Interviewer: What is the target, and where does the binder sit?

Designer: It is a SpoIIAA-like protein from Pontibacter arcticus, or possibly one domain of it. The binder, a nanobody, sits on a mostly helical surface bordered by a strand. Every structure and outcome here is predicted, and none rests on measurement.

Interviewer: The target sequence is: MLQLELIFHNDALTVEVDLAKKFIKGVWLRQPTSKEFRKYISLVTEYALAQNITLALYDIRQRSYMEYCDQNWTLKEIFPLFEDKFKKLAYLTSLESLDLMDTLRLQEAQYTAKYPNKTFQIEHFLEEEKALEWLFE

The starting nanobody is: QVQLVESGGGLVQSGDSLRLSCTASGRISPIIYEGWYRQAPGKRRELVADIFSSGGINYADSVKGRFTISRDNTKDTVYLQMNSLKPEDTAVYYCNAVLLENLREYWGKGTQVTVSS

A model of the two together, with the target as the first chain:
Amino acid sequence: MLQLELIFHNDALTVEVDLAKKFIKGVWLRQPTSKEFRKYISLVTEYALAQNITLALYDIRQRSYMEYCDQNWTLKEIFPLFEDKFKKLAYLTSLESLDLMDTLRLQEAQYTAKYPNKTFQIEHFLEEEKALEWLFE
Amino acid sequence: QVQLVESGGGLVQSGDSLRLSCTASGRISPIIYEGWYRQAPGKRRELVADIFSSGGINYADSVKGRFTISRDNTKDTVYLQMNSLKPEDTAVYYCNAVLLENLREYWGKGTQVTVSS
């Protein structure tokens, strides 16, 4: 059973962690600006790496899209930091979200880039229970 | 608890330089993020520059090439070197920091920068 501790909350993002299970959960509460997106993704990533977290869930159902430049930034500046550190990233999304298409691009680029860490995986889910089952399998 | 103290603000003329300093005290864990924000009267607080413990640095477009953020870990101090100042840079400048222990943000009280024509 997860024992989540709230470590950050504002009008855009809630972040909870279970350090014992090496798990972090970010819930986007609205569409962020590019500045907010890059700041908070960077902060959560830095925190997670420093705490040796290996499993992440981002709930993006309230987020509408990811700017193309922010997708490229994520692939260039964030995902390489996960190499040898993270195991799984789950996106909790909806079928009608343009963000689903944006995050599917991130998942596909993982296969076409020189990304050597085969233990880092990205998957999409419509239901949180399914995402958690996959993360902790 | 962490306290952030800004210094180095003042009244200068267009084209001048200033260096802002933000010193952290009372912290019990490493800082993973420090940023400079500014707020002009009647406007929203905006990011000017930030720096992550991993070495990542970002600048607002309006200050790129003129401002430089840097950190002195031996003094727990972050600097903002502001060159070629313009009247549009007039604002209260705030220091922001985030600690490794959690993602809690800390803010300084701000230092005024005024750039006259």

Numbering is sequential along each chain, with no antibody scheme. The first trial changes the binder's glycine 55 to isoleucine in CDR2 and leucine 103 to phenylalanine in CDR3. Gly55 has no lasting contact, while Leu103 lies against target Ile7, Phe8, Val15, Leu43, Val44 and Tyr47. Will the binder engage more strongly?

Designer: Yes, more strongly, by prediction, and this becomes the reference, the design we build on and compare against. Phe103 keeps that hydrophobic patch except for Val15. Ile55 meets target Ser42, Thr45, Glu46 and Ile78, and its backbone hydrogen-bonds to Glu46. The added packing may outweigh hydrogen bonds lost from binder Ser53 and Asn96, though neither substitution is tested alone.

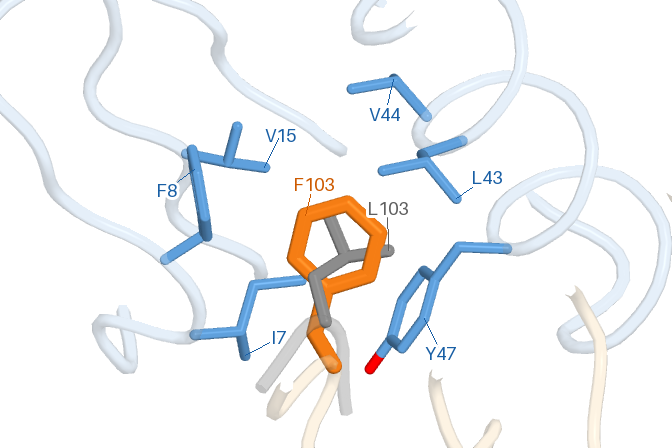
Leucine 103 to phenylalanine, with the old side chain gray, the new one orange, and target residues including Phe8, Leu43 and Tyr47 blue. Only one of the repeated predictions is pictured each time, with dashes for its possible hydrogen bonds; a bond that most other predictions lack is treated as absent in the text.

Interviewer: Next come isoleucine 32 to lysine in CDR1 and serine 54 to isoleucine in CDR2. Ile32 touches target Glu46, and Ser54 hydrogen-bonds to it through both backbone and side chain. Would these tighten or loosen the grip?

Designer: Loosen it, in the model. Lys32 finds no stable partner. Ile54 rests against target Glu46 and Leu49 and keeps the backbone bond, but it lacks serine's hydroxyl, which may be part of the cost.

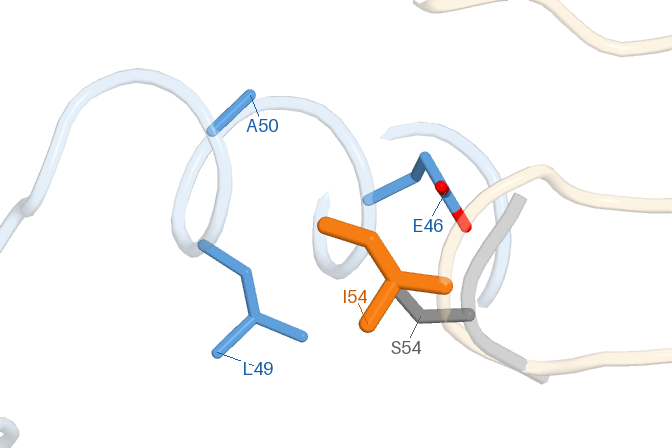
Serine 54 to isoleucine, beside target Glu46, Leu49 and Ala50.

Interviewer: Take tyrosine 33 to histidine in CDR1 and leucine 100 to glycine in CDR3. Tyr33 contacts target Lys39 and Leu43, and Leu100 contacts target Tyr47 and Ala50. Is predicted binding up, down or flat?

Designer: Flat, so the reference stays. His33 retains Leu43, and the Gly100 backbone bonds to target Gln51. Binder Tyr37 loses its bond to target Lys39, while Ser53 gains one to target Glu46. The gains and losses plausibly cancel.

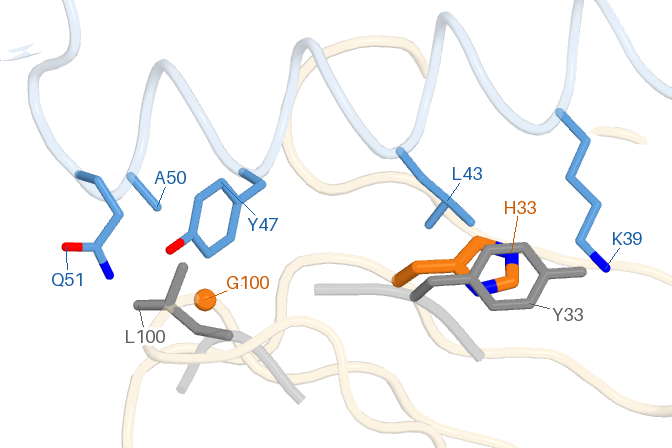
Leucine 100 to glycine and tyrosine 33 to histidine, with target Lys39, Leu43, Tyr47 and Gln51.

Interviewer: Now serine 53 to asparagine, where the backbone bonds to target Glu46, and leucine 100 to glutamine, against target Tyr47 and Ala50. Does this make the binder less effective?

Designer: No, it is predicted to be about equally effective, and neither is kept. Asn53 preserves the backbone bond. Gln100 touches Ala50 and bonds through its backbone to target Gln51. Leucine seems dispensable there.

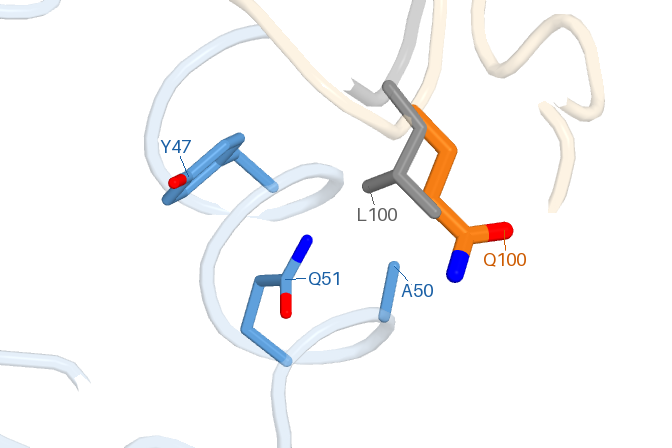
Leucine 100 to glutamine, near target Tyr47, Ala50 and Gln51.

Interviewer: Will isoleucine 32 to tyrosine, beside target Glu46, and phenylalanine 103 to tyrosine, in the hydrophobic patch, let it engage more strongly?

Designer: No, far less strongly in the prediction, with no reliable placement of the binder. Burying a hydroxyl in the patch could be costly, or a ring at 32 could crowd the helix.

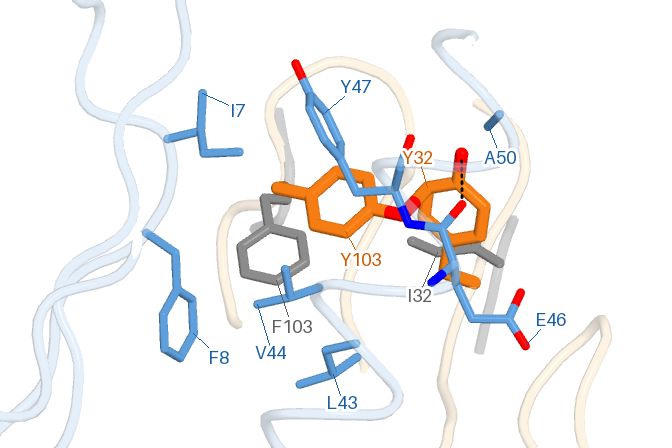
Phenylalanine 103 to tyrosine and isoleucine 32 to tyrosine, with target Phe8, Leu43, Glu46 and Tyr47.

Interviewer: Consider isoleucine 55 to arginine and leucine 100 to isoleucine. Ile55 reaches target Thr45 and Ile78, and Leu100 covers target Tyr47 and Ala50. Would the grip tighten or loosen?

Designer: The modelled grip loosens sharply, leaving the contacts uncertain. Since position 100 has tolerated other changes, I suspect the long, charged arginine fits poorly where isoleucine packs.

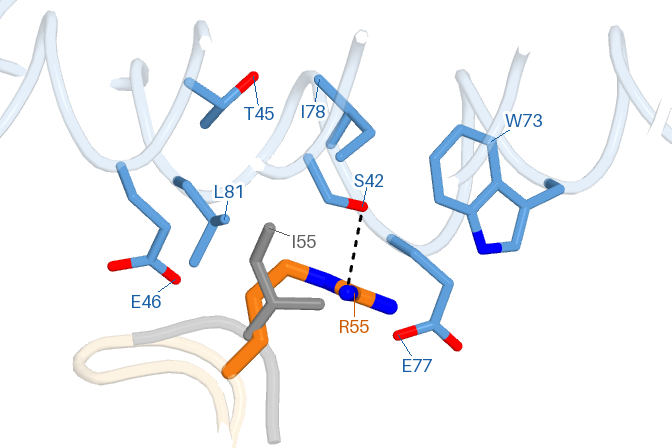
Isoleucine 55 to arginine, among target Thr45, Trp73, Glu77 and Ile78.

Interviewer: Up, down or flat after isoleucine 32 to tyrosine and serine 54 to histidine, both replacing partners of target Glu46?

Designer: Far down, as computed, and no trustworthy complex emerges. Tyr32 now appears in two large losses, which suggests excess bulk, but removing the Ser54 hydroxyl may also matter.

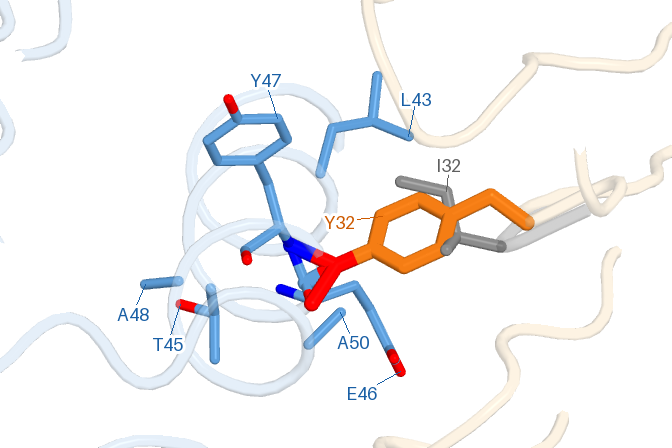
Isoleucine 32 to tyrosine, near target Leu43, Glu46, Tyr47 and Ala50.

Interviewer: In CDR3, we have valine 98 to isoleucine and phenylalanine 103 to methionine. Val98 touches target Leu43, part of the patch under Phe103. Does this render the binder less effective?

Designer: No, far more effective by prediction, and it becomes the reference. Ile98 still touches Leu43, while Met103 meets only target Phe8, Val44 and Tyr47. The contacts don't explain the gain, although isoleucine's extra carbon or methionine's flexibility might improve the fit.

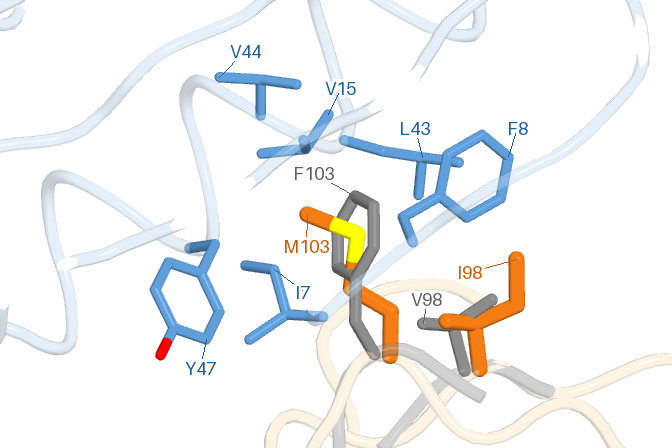
Phenylalanine 103 to methionine and valine 98 to isoleucine, with target Phe8, Leu43, Val44 and Tyr47.

Interviewer: Next are serine 54 to asparagine and isoleucine 55 to glycine. Both old residues bond to target Glu46, and Ile55 also packs around it. Will the binder engage more strongly?

Designer: No, it is expected to engage far less strongly, and its position becomes uncertain. Glycine removes packing and may slacken the loop. The starting design docks with Gly55, however, so Asn54 may share the blame.

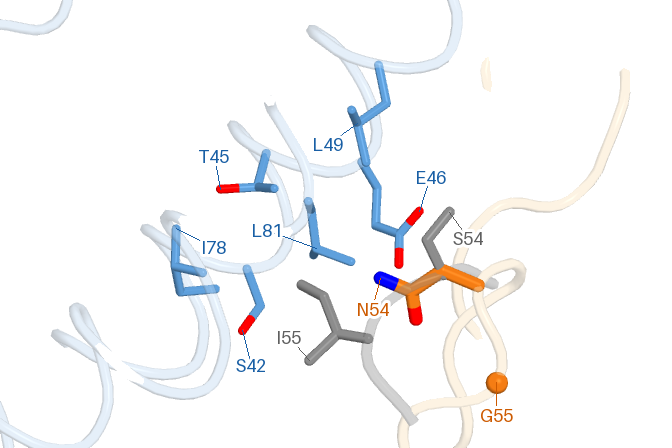
Isoleucine 55 to glycine and serine 54 to asparagine, overlaid on the earlier design's pose beside target Thr45, Glu46 and Ile78.

Interviewer: What about phenylalanine 52 to glutamate with isoleucine 55 to histidine? Phe52, in CDR2, covers target Lys39, Ser42, Leu43 and Glu46, adjoining the surface under Ile55. Tighter or looser?

Designer: Much looser in the model, with no dependable arrangement to inspect. Glu52 could repel target Glu46, and both substitutions give up hydrophobic surface.

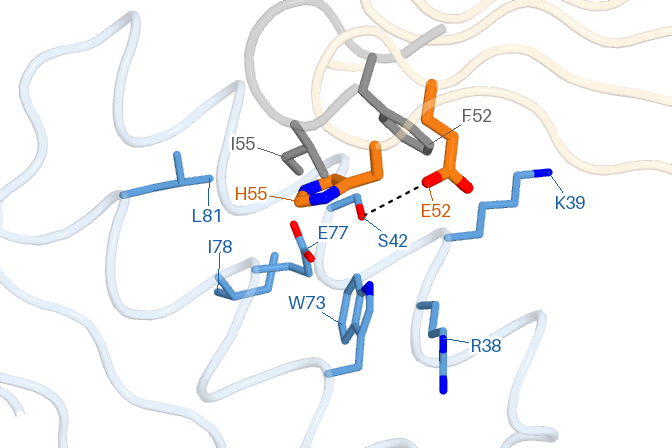
Isoleucine 55 to histidine and phenylalanine 52 to glutamate, with target Lys39, Ser42 and Ile78.

Interviewer: Then phenylalanine 52 to tyrosine and isoleucine 98 to arginine, where both old residues touch target Leu43. Is predicted binding up, down or flat?

Designer: Down. Tyr52 and binder Tyr33 lose touch with target Lys39. Arg98 reaches target Phe8 as well as Leu43, but placing a charge against those nonpolar groups probably costs more than the contact earns.

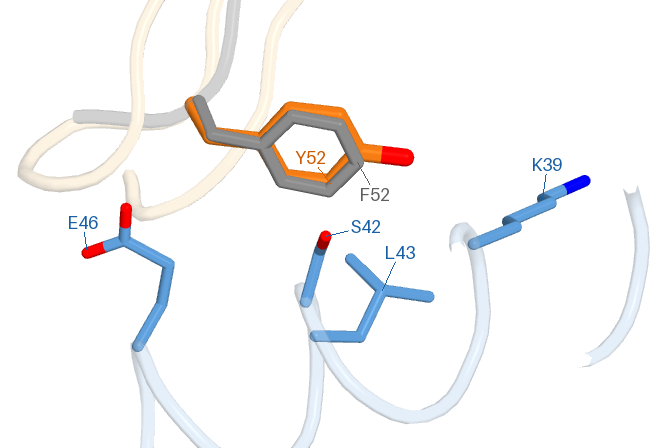
Phenylalanine 52 to tyrosine, beside target Lys39, Ser42, Leu43 and Glu46.

Interviewer: Take serine 53 to alanine and serine 54 to phenylalanine. In this reference, both hydroxyls bond to target Glu46. Is the binder less effective?

Designer: Yes, far less effective, the prediction says. The backbone bonds survive, but both side-chain bonds vanish. Phe54 spreads over target Glu46, Leu49 and Ala50, which apparently cannot compensate for depriving a carboxylate of its partners.

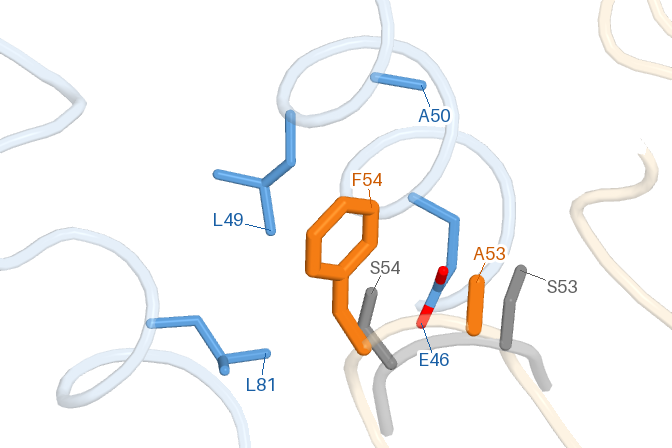
Serine 54 to phenylalanine and serine 53 to alanine, with target Glu46, Leu49 and Ala50.

Interviewer: Now asparagine 102 to glycine and methionine 103 to glutamine. Asn102 grazes target Ile7, and Met103 sits against target Phe8, Val44 and Tyr47. Will it engage more strongly?

Designer: No, far less strongly, as modelled. Gly102 still brushes Ile7, but Gln103 only skims the patch. Glutamine is close to methionine in size, so polarity is a likely problem, perhaps compounded by glycine's flexibility.

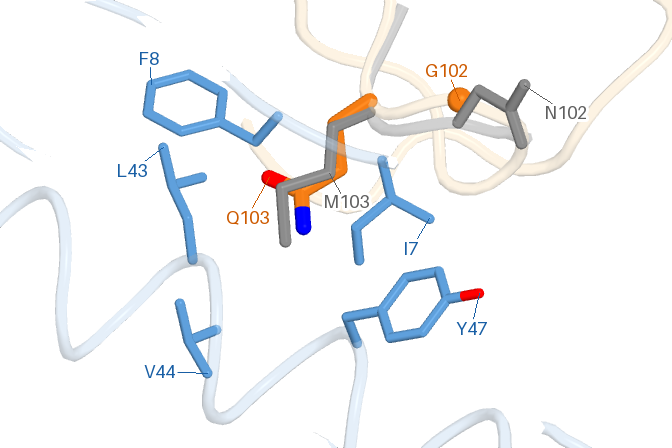
Methionine 103 to glutamine and asparagine 102 to glycine, near target Ile7, Phe8 and Tyr47.

Interviewer: Would phenylalanine 52 to tyrosine, on the helix around target Leu43, with methionine 103 to phenylalanine, in the patch, tighten or loosen the grip?

Designer: Tighten it, by prediction, and both enter the reference. Phe103 adds target Leu43 to methionine's contacts, and binder Ile32 reaches it too. Tyr52 touches just target Ser42 and Glu46, while binder Tyr33 and Tyr37 let go of target Lys39. Fuller coverage of the patch may explain the gain. Tyr52 is acceptable here, which casts more suspicion on Arg98 earlier.

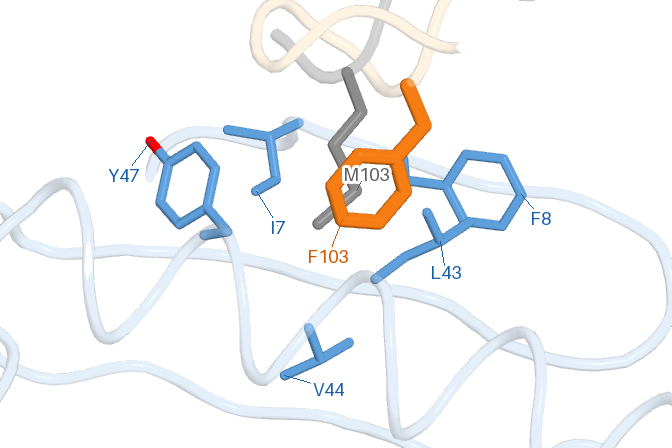
Methionine 103 to phenylalanine, among target Phe8, Leu43, Val44 and Tyr47.

Interviewer: Consider serine 54 to threonine and isoleucine 55 to proline. Both old residues bond to target Glu46, and Ile55 now also reaches target Leu81. Up, down or flat?

Designer: Predicted binding is far down, and the binder has no clear placement. Proline lacks the backbone hydrogen to donate to Glu46 and may distort the loop, though threonine's effect can't be separated.

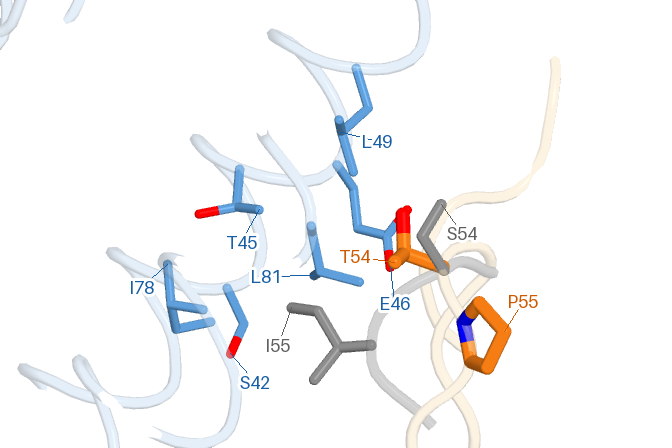
Isoleucine 55 to proline and serine 54 to threonine, overlaid on the earlier design's pose near target Glu46, Ile78 and Leu81.

Interviewer: And tyrosine 52 to lysine with serine 53 to lysine? Tyr52 touches target Ser42 and Glu46, and the Ser53 backbone bonds to Glu46. Does that make the binder less effective?

Designer: Yes, less effective in the model. Lys52 retains only Ser42, and Lys53 keeps the backbone bond. Neither forms a salt bridge with Glu46, so the ring's packing seems to be lost for little return.

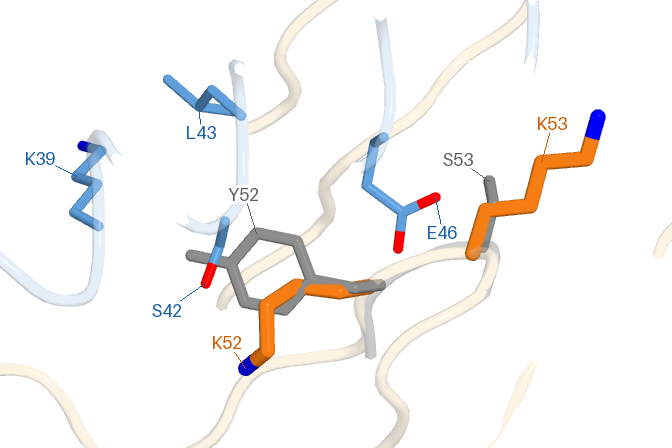
Tyrosine 52 to lysine and serine 53 to lysine, with target Lys39, Ser42 and Glu46.

Interviewer: Which design comes out best overall?

Designer: The one carrying phenylalanine 52 to tyrosine, glycine 55 to isoleucine, valine 98 to isoleucine and leucine 103 to phenylalanine. It is predicted to bind far better than the start, with a confidently modelled interface.

Its sequence is: QVQLVESGGGLVQSGDSLRLSCTASGRISPIIYEGWYRQAPGKRRELVADIYSSIGINYADSVKGRFTISRDNTKDTVYLQMNSLKPEDTAVYYCNAILLENFREYWGKGTQVTVSS

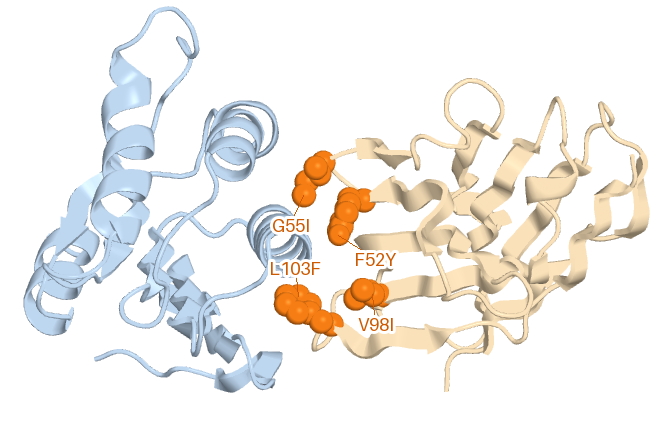
The whole final complex, with the target pale blue, the binder pale orange and side chains that differ from the start as orange spheres.

Interviewer: What does this target want from a binder?

Designer: The predictions favor two anchors, with the caveat that the substitutions all come in pairs. One is target Glu46, held by the backbone of binder residues 53 to 55 and the Ser54 hydroxyl. Around it they favor isoleucine at 32, an aromatic ring at 52, and isoleucine at 55 reaching toward target Ile78 and Leu81.

The other is the hydrophobic patch of target Phe8, Leu43, Val44 and Tyr47, suited by phenylalanine or methionine at binder position 103 with isoleucine at 98. Binder position 100 looks more forgiving, and contact with target Lys39 seems optional. The predictions argue against polar or charged side chains at 98 and 103, charge at 52, lysine or tyrosine at 32, and giving up Ser54 or Ile55.